Interviewer: A lone tyrosine stands out on a helical face of YpzA, an uncharacterized Bacillus subtilis protein and our nanobody's target.

The target sequence is: MTSEFHNEDQTGFTDKRQLELAVETAQKTTGAATRGQSKTLVDSAYQAIEDARELSQSEELAALDDPEFVKQQQQLLDDSEHQLDEFKE

The starting nanobody, numbered sequentially rather than by an antibody scheme, is: QLQLVESGGGLVQPGGSLRLSCEASGFTFSYYRFGWYRQAPGKQRELVAFIRGSGSTNYADSVKGRFTISRDNAKNTVYLQMNSLRPEDTAIYYCAAYRFKGSEELTYWGKGTPVTVSS

A model of the two together, with the target as the first chain:
Amino acid sequence: MTSEFHNEDQTGFTDKRQLELAVETAQKTTGAATRGQSKTLVDSAYQAIEDARELSQSEELAALDDPEFVKQQQQLLDDSEHQLDEFKE
Amino acid sequence: QLQLVESGGGLVQPGGSLRLSCEASGFTFSYYRFGWYRQAPGKQRELVAFIRGSGSTNYADSVKGRFTISRDNAKNTVYLQMNSLRPEDTAIYYCAAYRFKGSEELTYWGKGTPVTVSS
Repeated sequence: MTSEFHNEDQTGFTDKRQLELAVETAQKTTGAATRGQSKTLVDSAYQAIEDARELSQSEELAALDDPEFVKQQQQLLDDSEHQLDEFKE
Repeated sequence: QLQLVESGGGLVQPGGSLRLSCEASGFTFSYYRFGWYRQAPGKQRELVAFIRGSGSTNYADSVKGRFTISRDNAKNTVYLQMNSLRPEDTAIYYCAAYRFKGSEELTYWGKGTPVTVSS
């Protein structure tokens, strides 16, 4: 009776939230890198993007069948990566 | 050019130890994630251990507690410490480096180093 009630929604919410937080971290570290102009900050920003990319391609997120959410998050990561690539020039 | 060179393989008795090294050149080492894979005769290549730029790791169940992956960013080298070796660990061991370019994951492979565990 109650066991079907909310487990899937709770799990899906947590997985999406984890990706959102990882993408937010990538965006913040990218901004810090472009303001601070140091190799350490640039390295940290690329690492944050890498971590979020890995999460975005997890089986758990694929199982949620919400490709538009994943596509939106991947686009935000693309924007951050592009910003870093142009800054490093 | 991007290169991965493995070393440290050889013949060892059951219960013995080996340390594999993977030296990376032509890379910005700190961005890459690294893995050790192995392929036994007649089997598919399988992931053994994986390490991220952050230092976090994952292991195949068959090697947990016996193998340790590590990285030395100053030497651009990834290691696999293999303890309590078993005949089932006999395989060619490959180093792999991973990086995302956009949503695409790029993978680079070394040539492999053979490990034989036999009496």

How do they meet?

Designer: Every structure and outcome here comes from prediction, not from measurement. In the binder's CDR1, S30 contacts target Q47, Y31 lies against target D43 and Y46, and R33 pairs with target E50. CDR2 reaches target Q47 and E54, while CDR3 lays F100 across target E50, R53, E54 and Q57.

Interviewer: What does the binder substitution R52Y do in CDR2?

Designer: It is predicted to diminish binding. R52 forms a salt bridge with target E54, which neutral tyrosine cannot replace, and the variant has no reliable placement on the target.

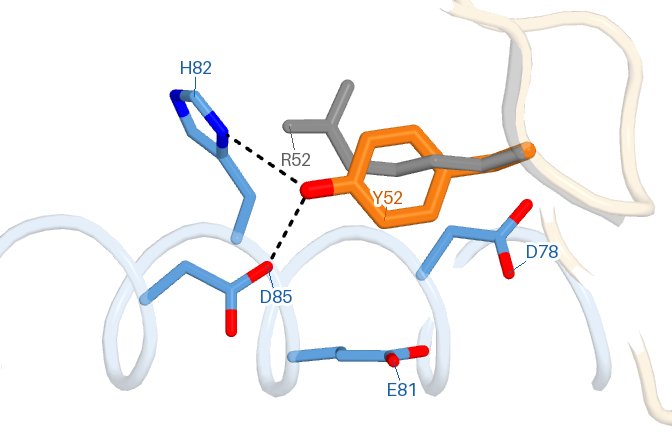
R52Y near target D78, E81, H82 and D85, with the old binder overlaid on the new pose, the old side chain gray, the new one orange and target residues blue. These views use one predicted model apiece and draw its polar contacts as dashes; the discussion ignores those that don't recur across predictions.

Interviewer: And K101H with G102R, in CDR3?

Designer: The predicted effect is negative. K101 pairs with target D85, and the G102 backbone hydrogen-bonds to target R53 and E81. No convincing complex emerges afterward, and either substitution could be responsible.

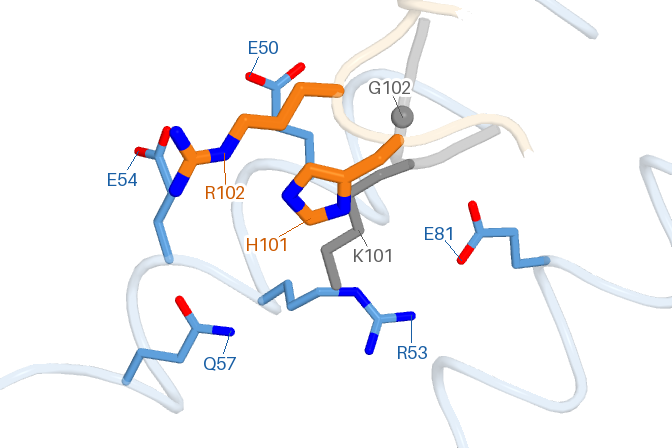
K101H and G102R near target R53, E54 and E81, with the old binder overlaid on the new pose.

Interviewer: What about the neighboring S103Q?

Designer: Predicted binding is essentially unchanged. Glutamine keeps serine's backbone hydrogen bond to target Q57 and adds packing and a hydrogen bond with target Q74. Those additions bring no evident benefit, so serine stays.

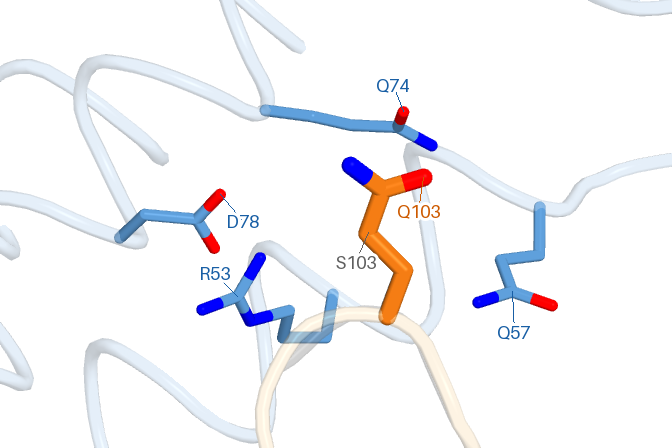
S103Q with target R53, Q57, Q74 and D78.

Interviewer: How does S54N fare in CDR2?

Designer: The predicted effect is neutral. Serine grazes target Q47, and asparagine only brushes Q47 and D51. Elsewhere, binder Y31 trades target D43 for Q47, and binder S30 loses its backbone hydrogen bond.

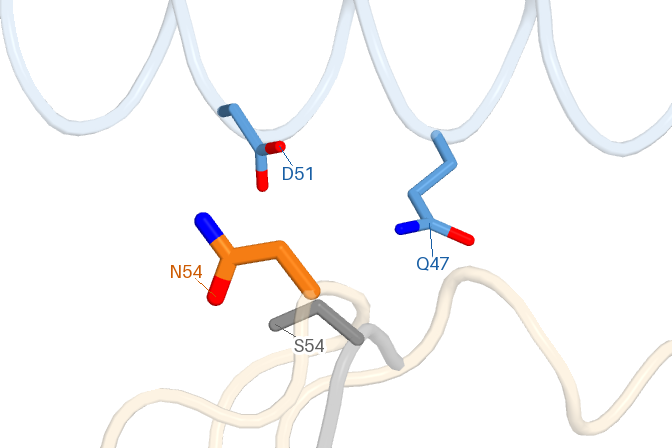
S54N beside target Q47 and D51.

Interviewer: Suppose S30H in CDR1 comes with F50K in CDR2?

Designer: Together they are predicted to diminish binding. Beforehand, the S30 backbone bonds to target Q47 and F50 skims target E54. The variant cannot be placed with confidence, so putting a positive charge near an acid is no guarantee of a gain.

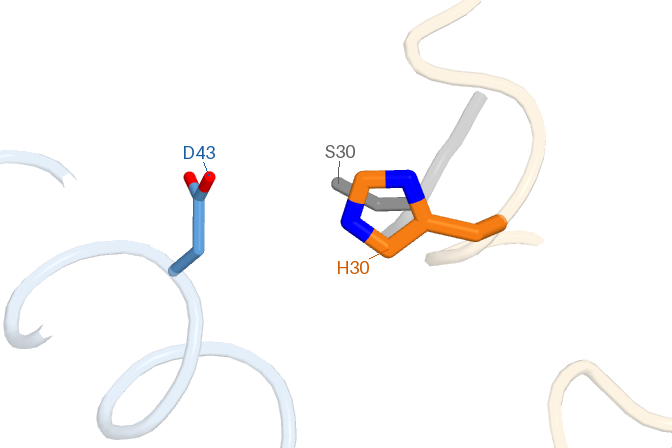
S30H beside target D43.

Interviewer: What happens with T28I in CDR1?

Designer: Its predicted effect is negative. T28 has no consistent target contact, yet isoleucine leaves the binder's position uncertain. The contacts do not explain this result.

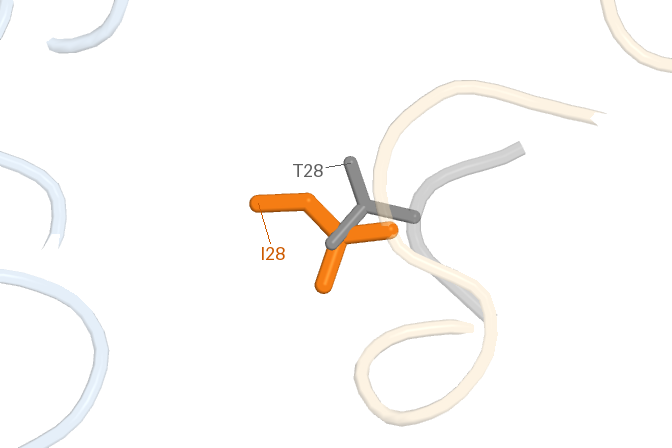
T28I, with the old binder overlaid on the new pose and no target residue close enough to draw.

Interviewer: And F50E with R52L in CDR2?

Designer: That pair is predicted to diminish binding, and it yields no dependable complex. Leucine removes the charge that pairs with target E54, while glutamate puts a like charge where F50 grazes that acid. Both could plausibly hurt.

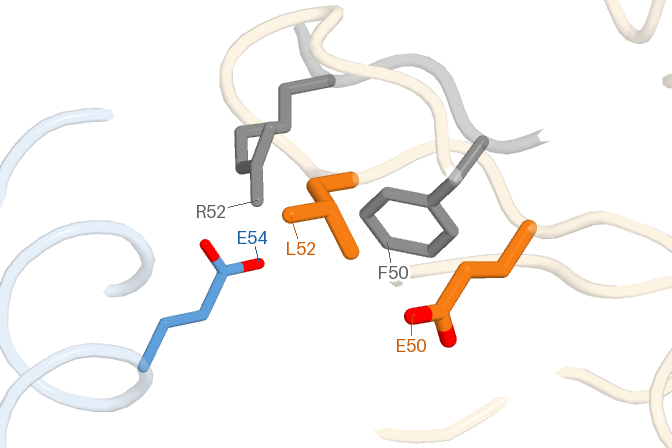
F50E and R52L near target E54.

Interviewer: What does K101R do in CDR3?

Designer: The predicted effect is probably negative. Arginine retains the charge that lysine offers target D85, but no clear binding arrangement emerges. Side-chain shape may matter here.

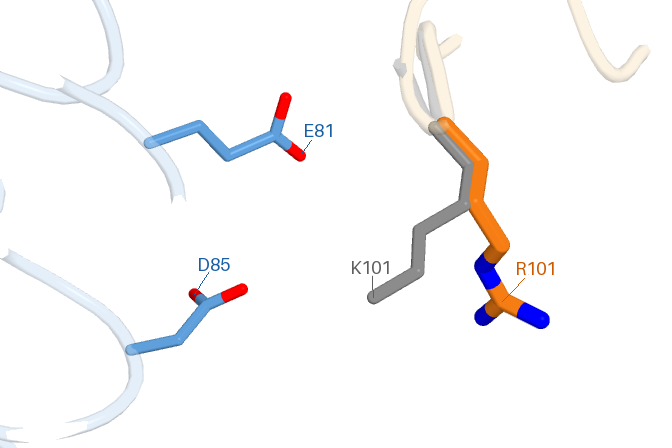
K101R with target E81 and D85.

Interviewer: How about Y31K in CDR1?

Designer: It is predicted to boost binding slightly. Lysine gives up tyrosine's contacts with target D43, still rests against Y46, and forms salt bridges with target E81 and D85. A hydrocarbon stem with a charged tip seems to suit an aromatic ring bordered by acids.

The binder also shifts: its R99 pairs with target E81 and its T28 meets target Y46, while its S30, G102 and S103 lose backbone hydrogen bonds. That trade may limit the gain. This variant becomes the parent sequence, the base for further substitutions.

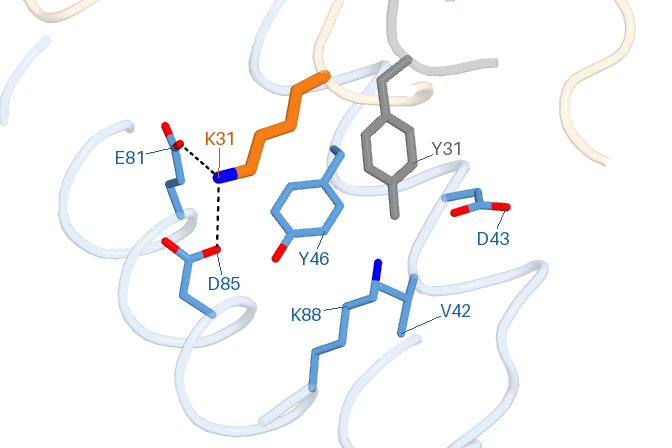
Y31K among target D43, Y46, E81 and D85.

Interviewer: What follows from T28W with S30M in that loop?

Designer: Predicted binding holds level. Where threonine touches only target Y46, tryptophan spreads over K39, V42, D43, Y46 and K88 and hydrogen-bonds to D43. Methionine lies against target D43 and Q47 but lacks serine's hydrogen bond to D43. Binder R33 also loses packing with target E50 and a salt bridge to E54, perhaps offsetting the broader coverage.

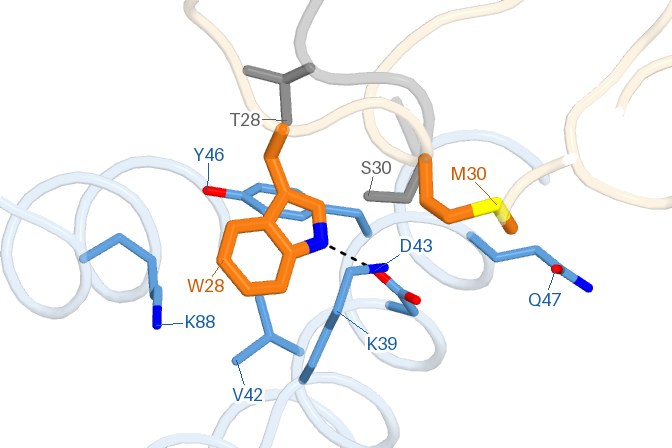
T28W and S30M with target K39, V42, D43, Y46, Q47 and K88.

Interviewer: And K31R in CDR1 together with S54R in CDR2?

Designer: The predicted effect is positive. R31 keeps lysine's contacts with target Y46 and E81, though not D85. Where serine merely brushes target D51, R54 forms a salt bridge with it and lies along target Q47 and A48. The binder shifts, restoring backbone hydrogen bonds from its S30, G102 and S103, while its R33 and R99 lose bridges to target E54 and E81, respectively.

The added reach at position 54 is a tempting explanation, but neither substitution is isolated. Both enter the parent sequence.

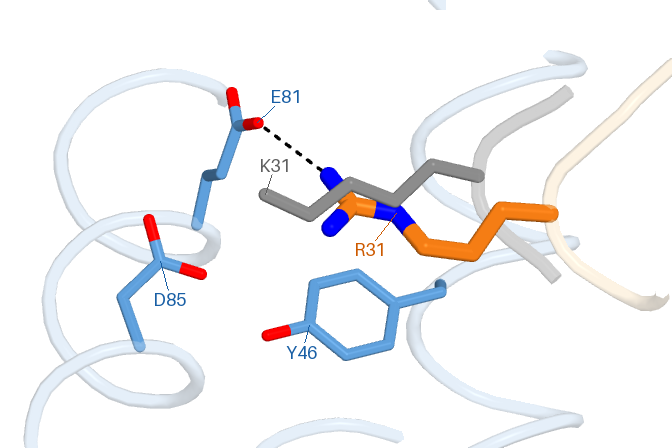
K31R with target Y46, E81 and D85.

Interviewer: What does G102T do in CDR3?

Designer: It is predicted to diminish binding sharply. Glycine's backbone bonds to target R53, whereas threonine's bonds to target Q57. Binder S103 loses its own bond to Q57, and binder F100 stops packing against target E50. The loop may need glycine's small size or backbone freedom, which a branched residue lacks.

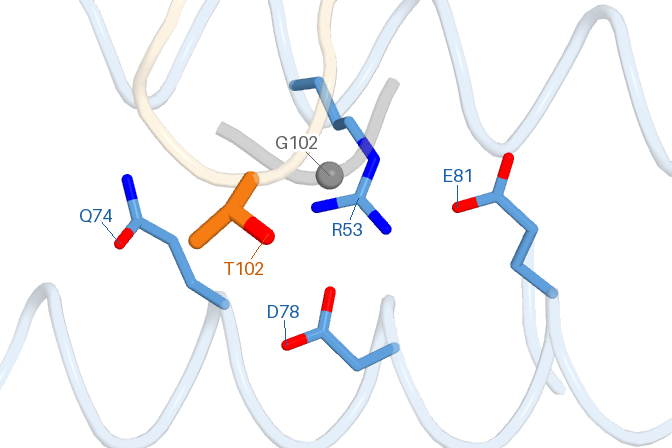
G102T among target R53, Q74, D78 and E81.

Interviewer: How do R54H in CDR2 and F100Y in CDR3 fare together?

Designer: They leave predicted binding about the same. Histidine hydrogen-bonds to target D51 in place of arginine's salt bridge and packing. Tyrosine preserves most of phenylalanine's contacts, including those with target R53, E54 and Q57. Binder R31 and R99 gain salt bridges to target D85 and E81, respectively, which may compensate. The parent sequence stands.

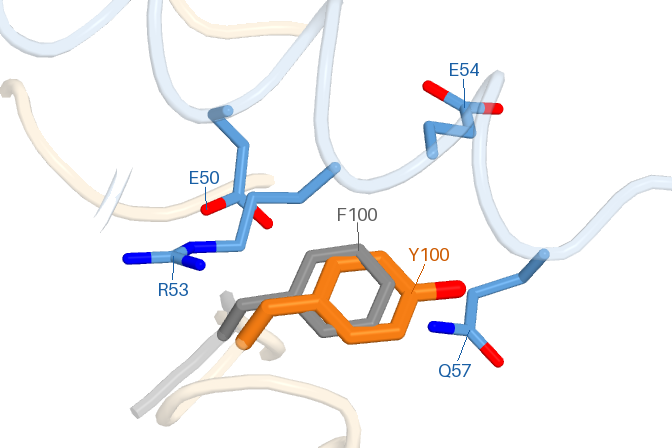
F100Y against target E50, R53, E54 and Q57.

Interviewer: What about S30N with R33Y in CDR1?

Designer: The predicted effect is strongly negative. In the parent sequence, S30 hydrogen-bonds to target D43 and Q47, and R33 lies against target E50 in a salt bridge. The variant finds no trustworthy fit. Losing that charge pair is a plausible cause, though asparagine may contribute.

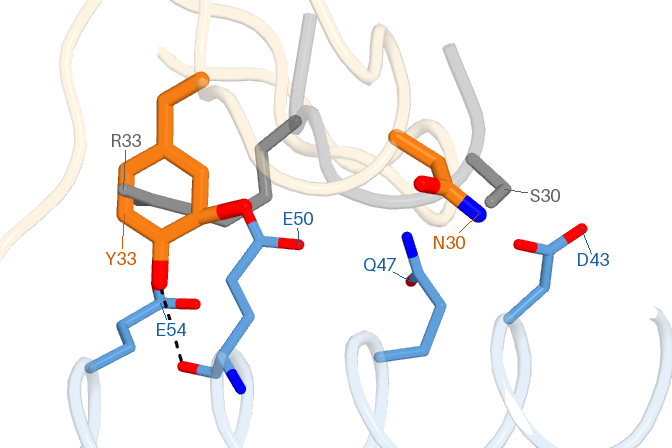
S30N and R33Y with target D43, Q47, E50 and E54.

Interviewer: And R52Y in CDR2, now on this parent sequence?

Designer: Here it is predicted to diminish binding greatly. Arginine's packing and salt bridge with target E54 give way to a glancing touch, and binder R33 loses its hold on target E50. With tyrosine unfavorable in both backgrounds, I infer that R52 helps anchor the binder on these acids.

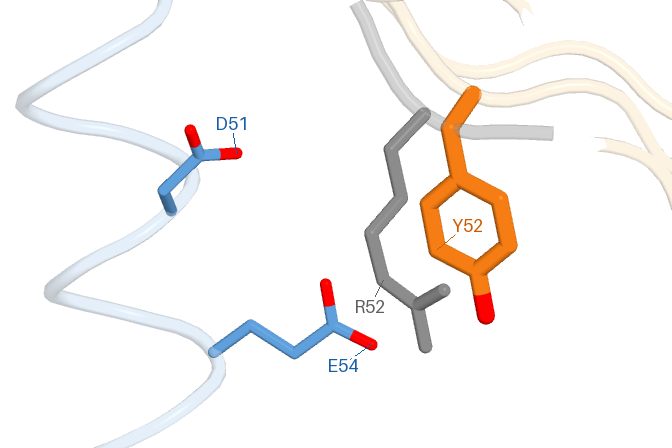
R52Y beside target D51 and E54.

Interviewer: What happens with F100D in CDR3?

Designer: A large negative effect is predicted. Phenylalanine covers target E50, R53, E54 and Q57, whereas the aspartate variant has no well-defined placement. Aspartate removes the broad ring and brings negative charge toward the glutamates. Since the variant carrying tyrosine holds level, an aromatic ring seems to be what suits this patch.

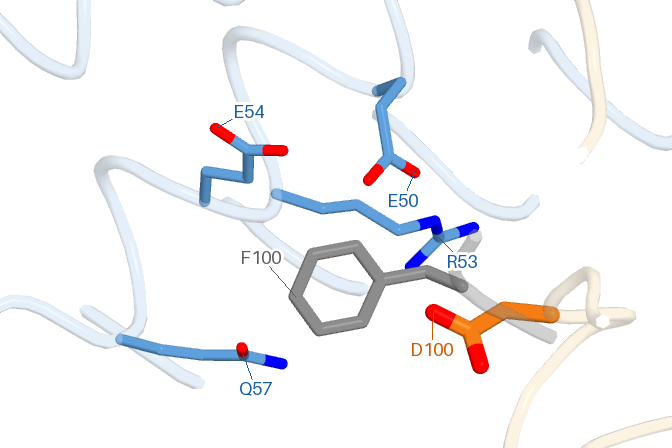
F100D with target E50, R53, E54 and Q57.

Interviewer: How does S30R fare in CDR1?

Designer: It is predicted to diminish binding. Arginine forms a salt bridge with target D43, replacing serine's hydrogen bonds to D43 and Q47. But the binder moves: its F100 loses packing and a backbone bond with target E50, and its R54 leaves target A48. The new charge pair apparently costs a better fit elsewhere.

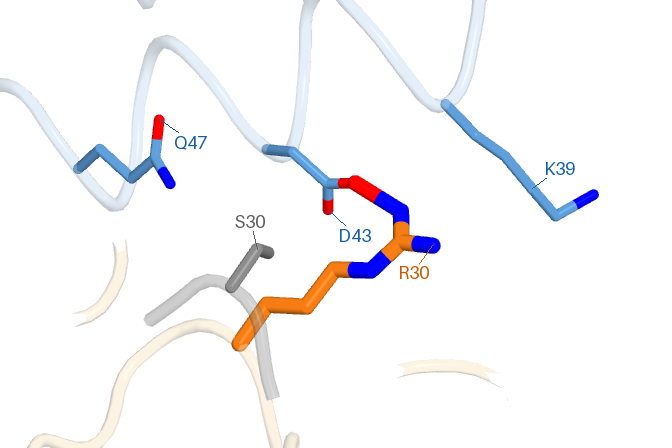
S30R near target K39, D43 and Q47.

Interviewer: And F27E in the same loop?

Designer: No appreciable change in binding is predicted. Neither residue contacts the target consistently, which may explain why an acid is tolerated here. Contacts elsewhere are both gained and lost, and the parent sequence keeps phenylalanine.

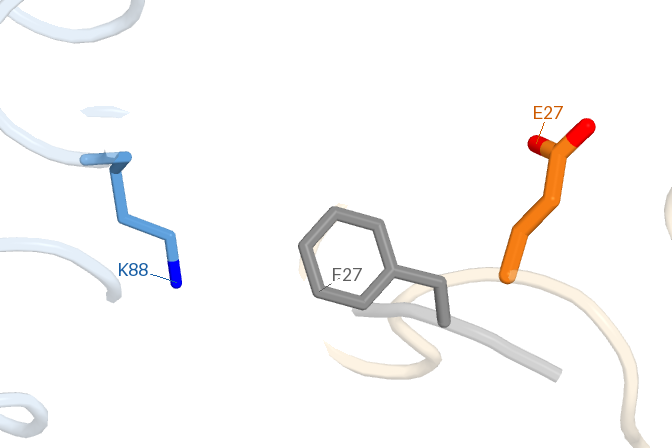
F27E with target K88.

Interviewer: What does the adjacent T28Q do?

Designer: It is predicted to boost binding slightly. Threonine has no stable contact in this parent sequence, while the longer glutamine just reaches target Y46 and K88. Binder S103 loses a hydrogen bond to target Q74. These small changes do not clearly explain the gain, but the substitution is kept.

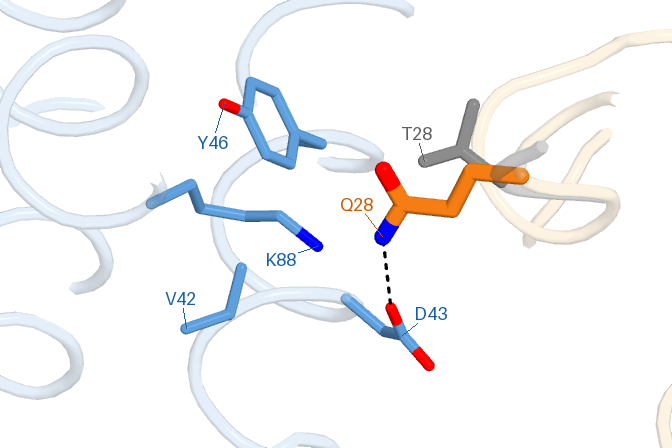
T28Q near target V42, D43, Y46 and K88.

Interviewer: Which design comes out best overall?

Designer: The one carrying T28Q, Y31R and S54R relative to the start. Its predicted binding is far better than the starting nanobody's, with moderate confidence in the modelled interface.

Its sequence is: QLQLVESGGGLVQPGGSLRLSCEASGFQFSRYRFGWYRQAPGKQRELVAFIRGRGSTNYADSVKGRFTISRDNAKNTVYLQMNSLRPEDTAIYYCAAYRFKGSEELTYWGKGTPVTVSS

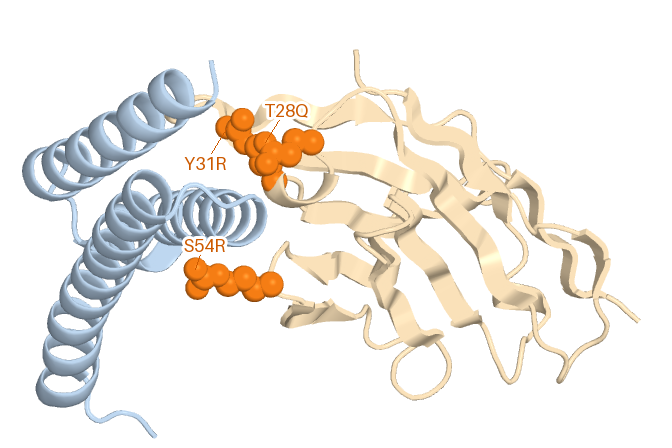
The whole final complex, with the target pale blue, the binder pale orange and the side chains that differ from the start as orange spheres.

Interviewer: So what does this target want from a binder?

Designer: The predictions favor long, positive side chains placed to meet particular acids. Binder R33 and R52 pair with target E50 and E54, binder R54 with target D51, and binder R31 and R99 with target E81, with R31 also resting on target Y46. On the binder they also favor an aromatic ring at 100, glycine at 102, a small hydrogen-bonding serine at 30 and, mildly, glutamine at 28.

They argue against removing the charge at 52, putting an acid at 100 or enlarging 102. Extra positive charge is not always welcome, as arginine at 30 shows. A new contact seems worth having only when the remaining loops can keep their fit.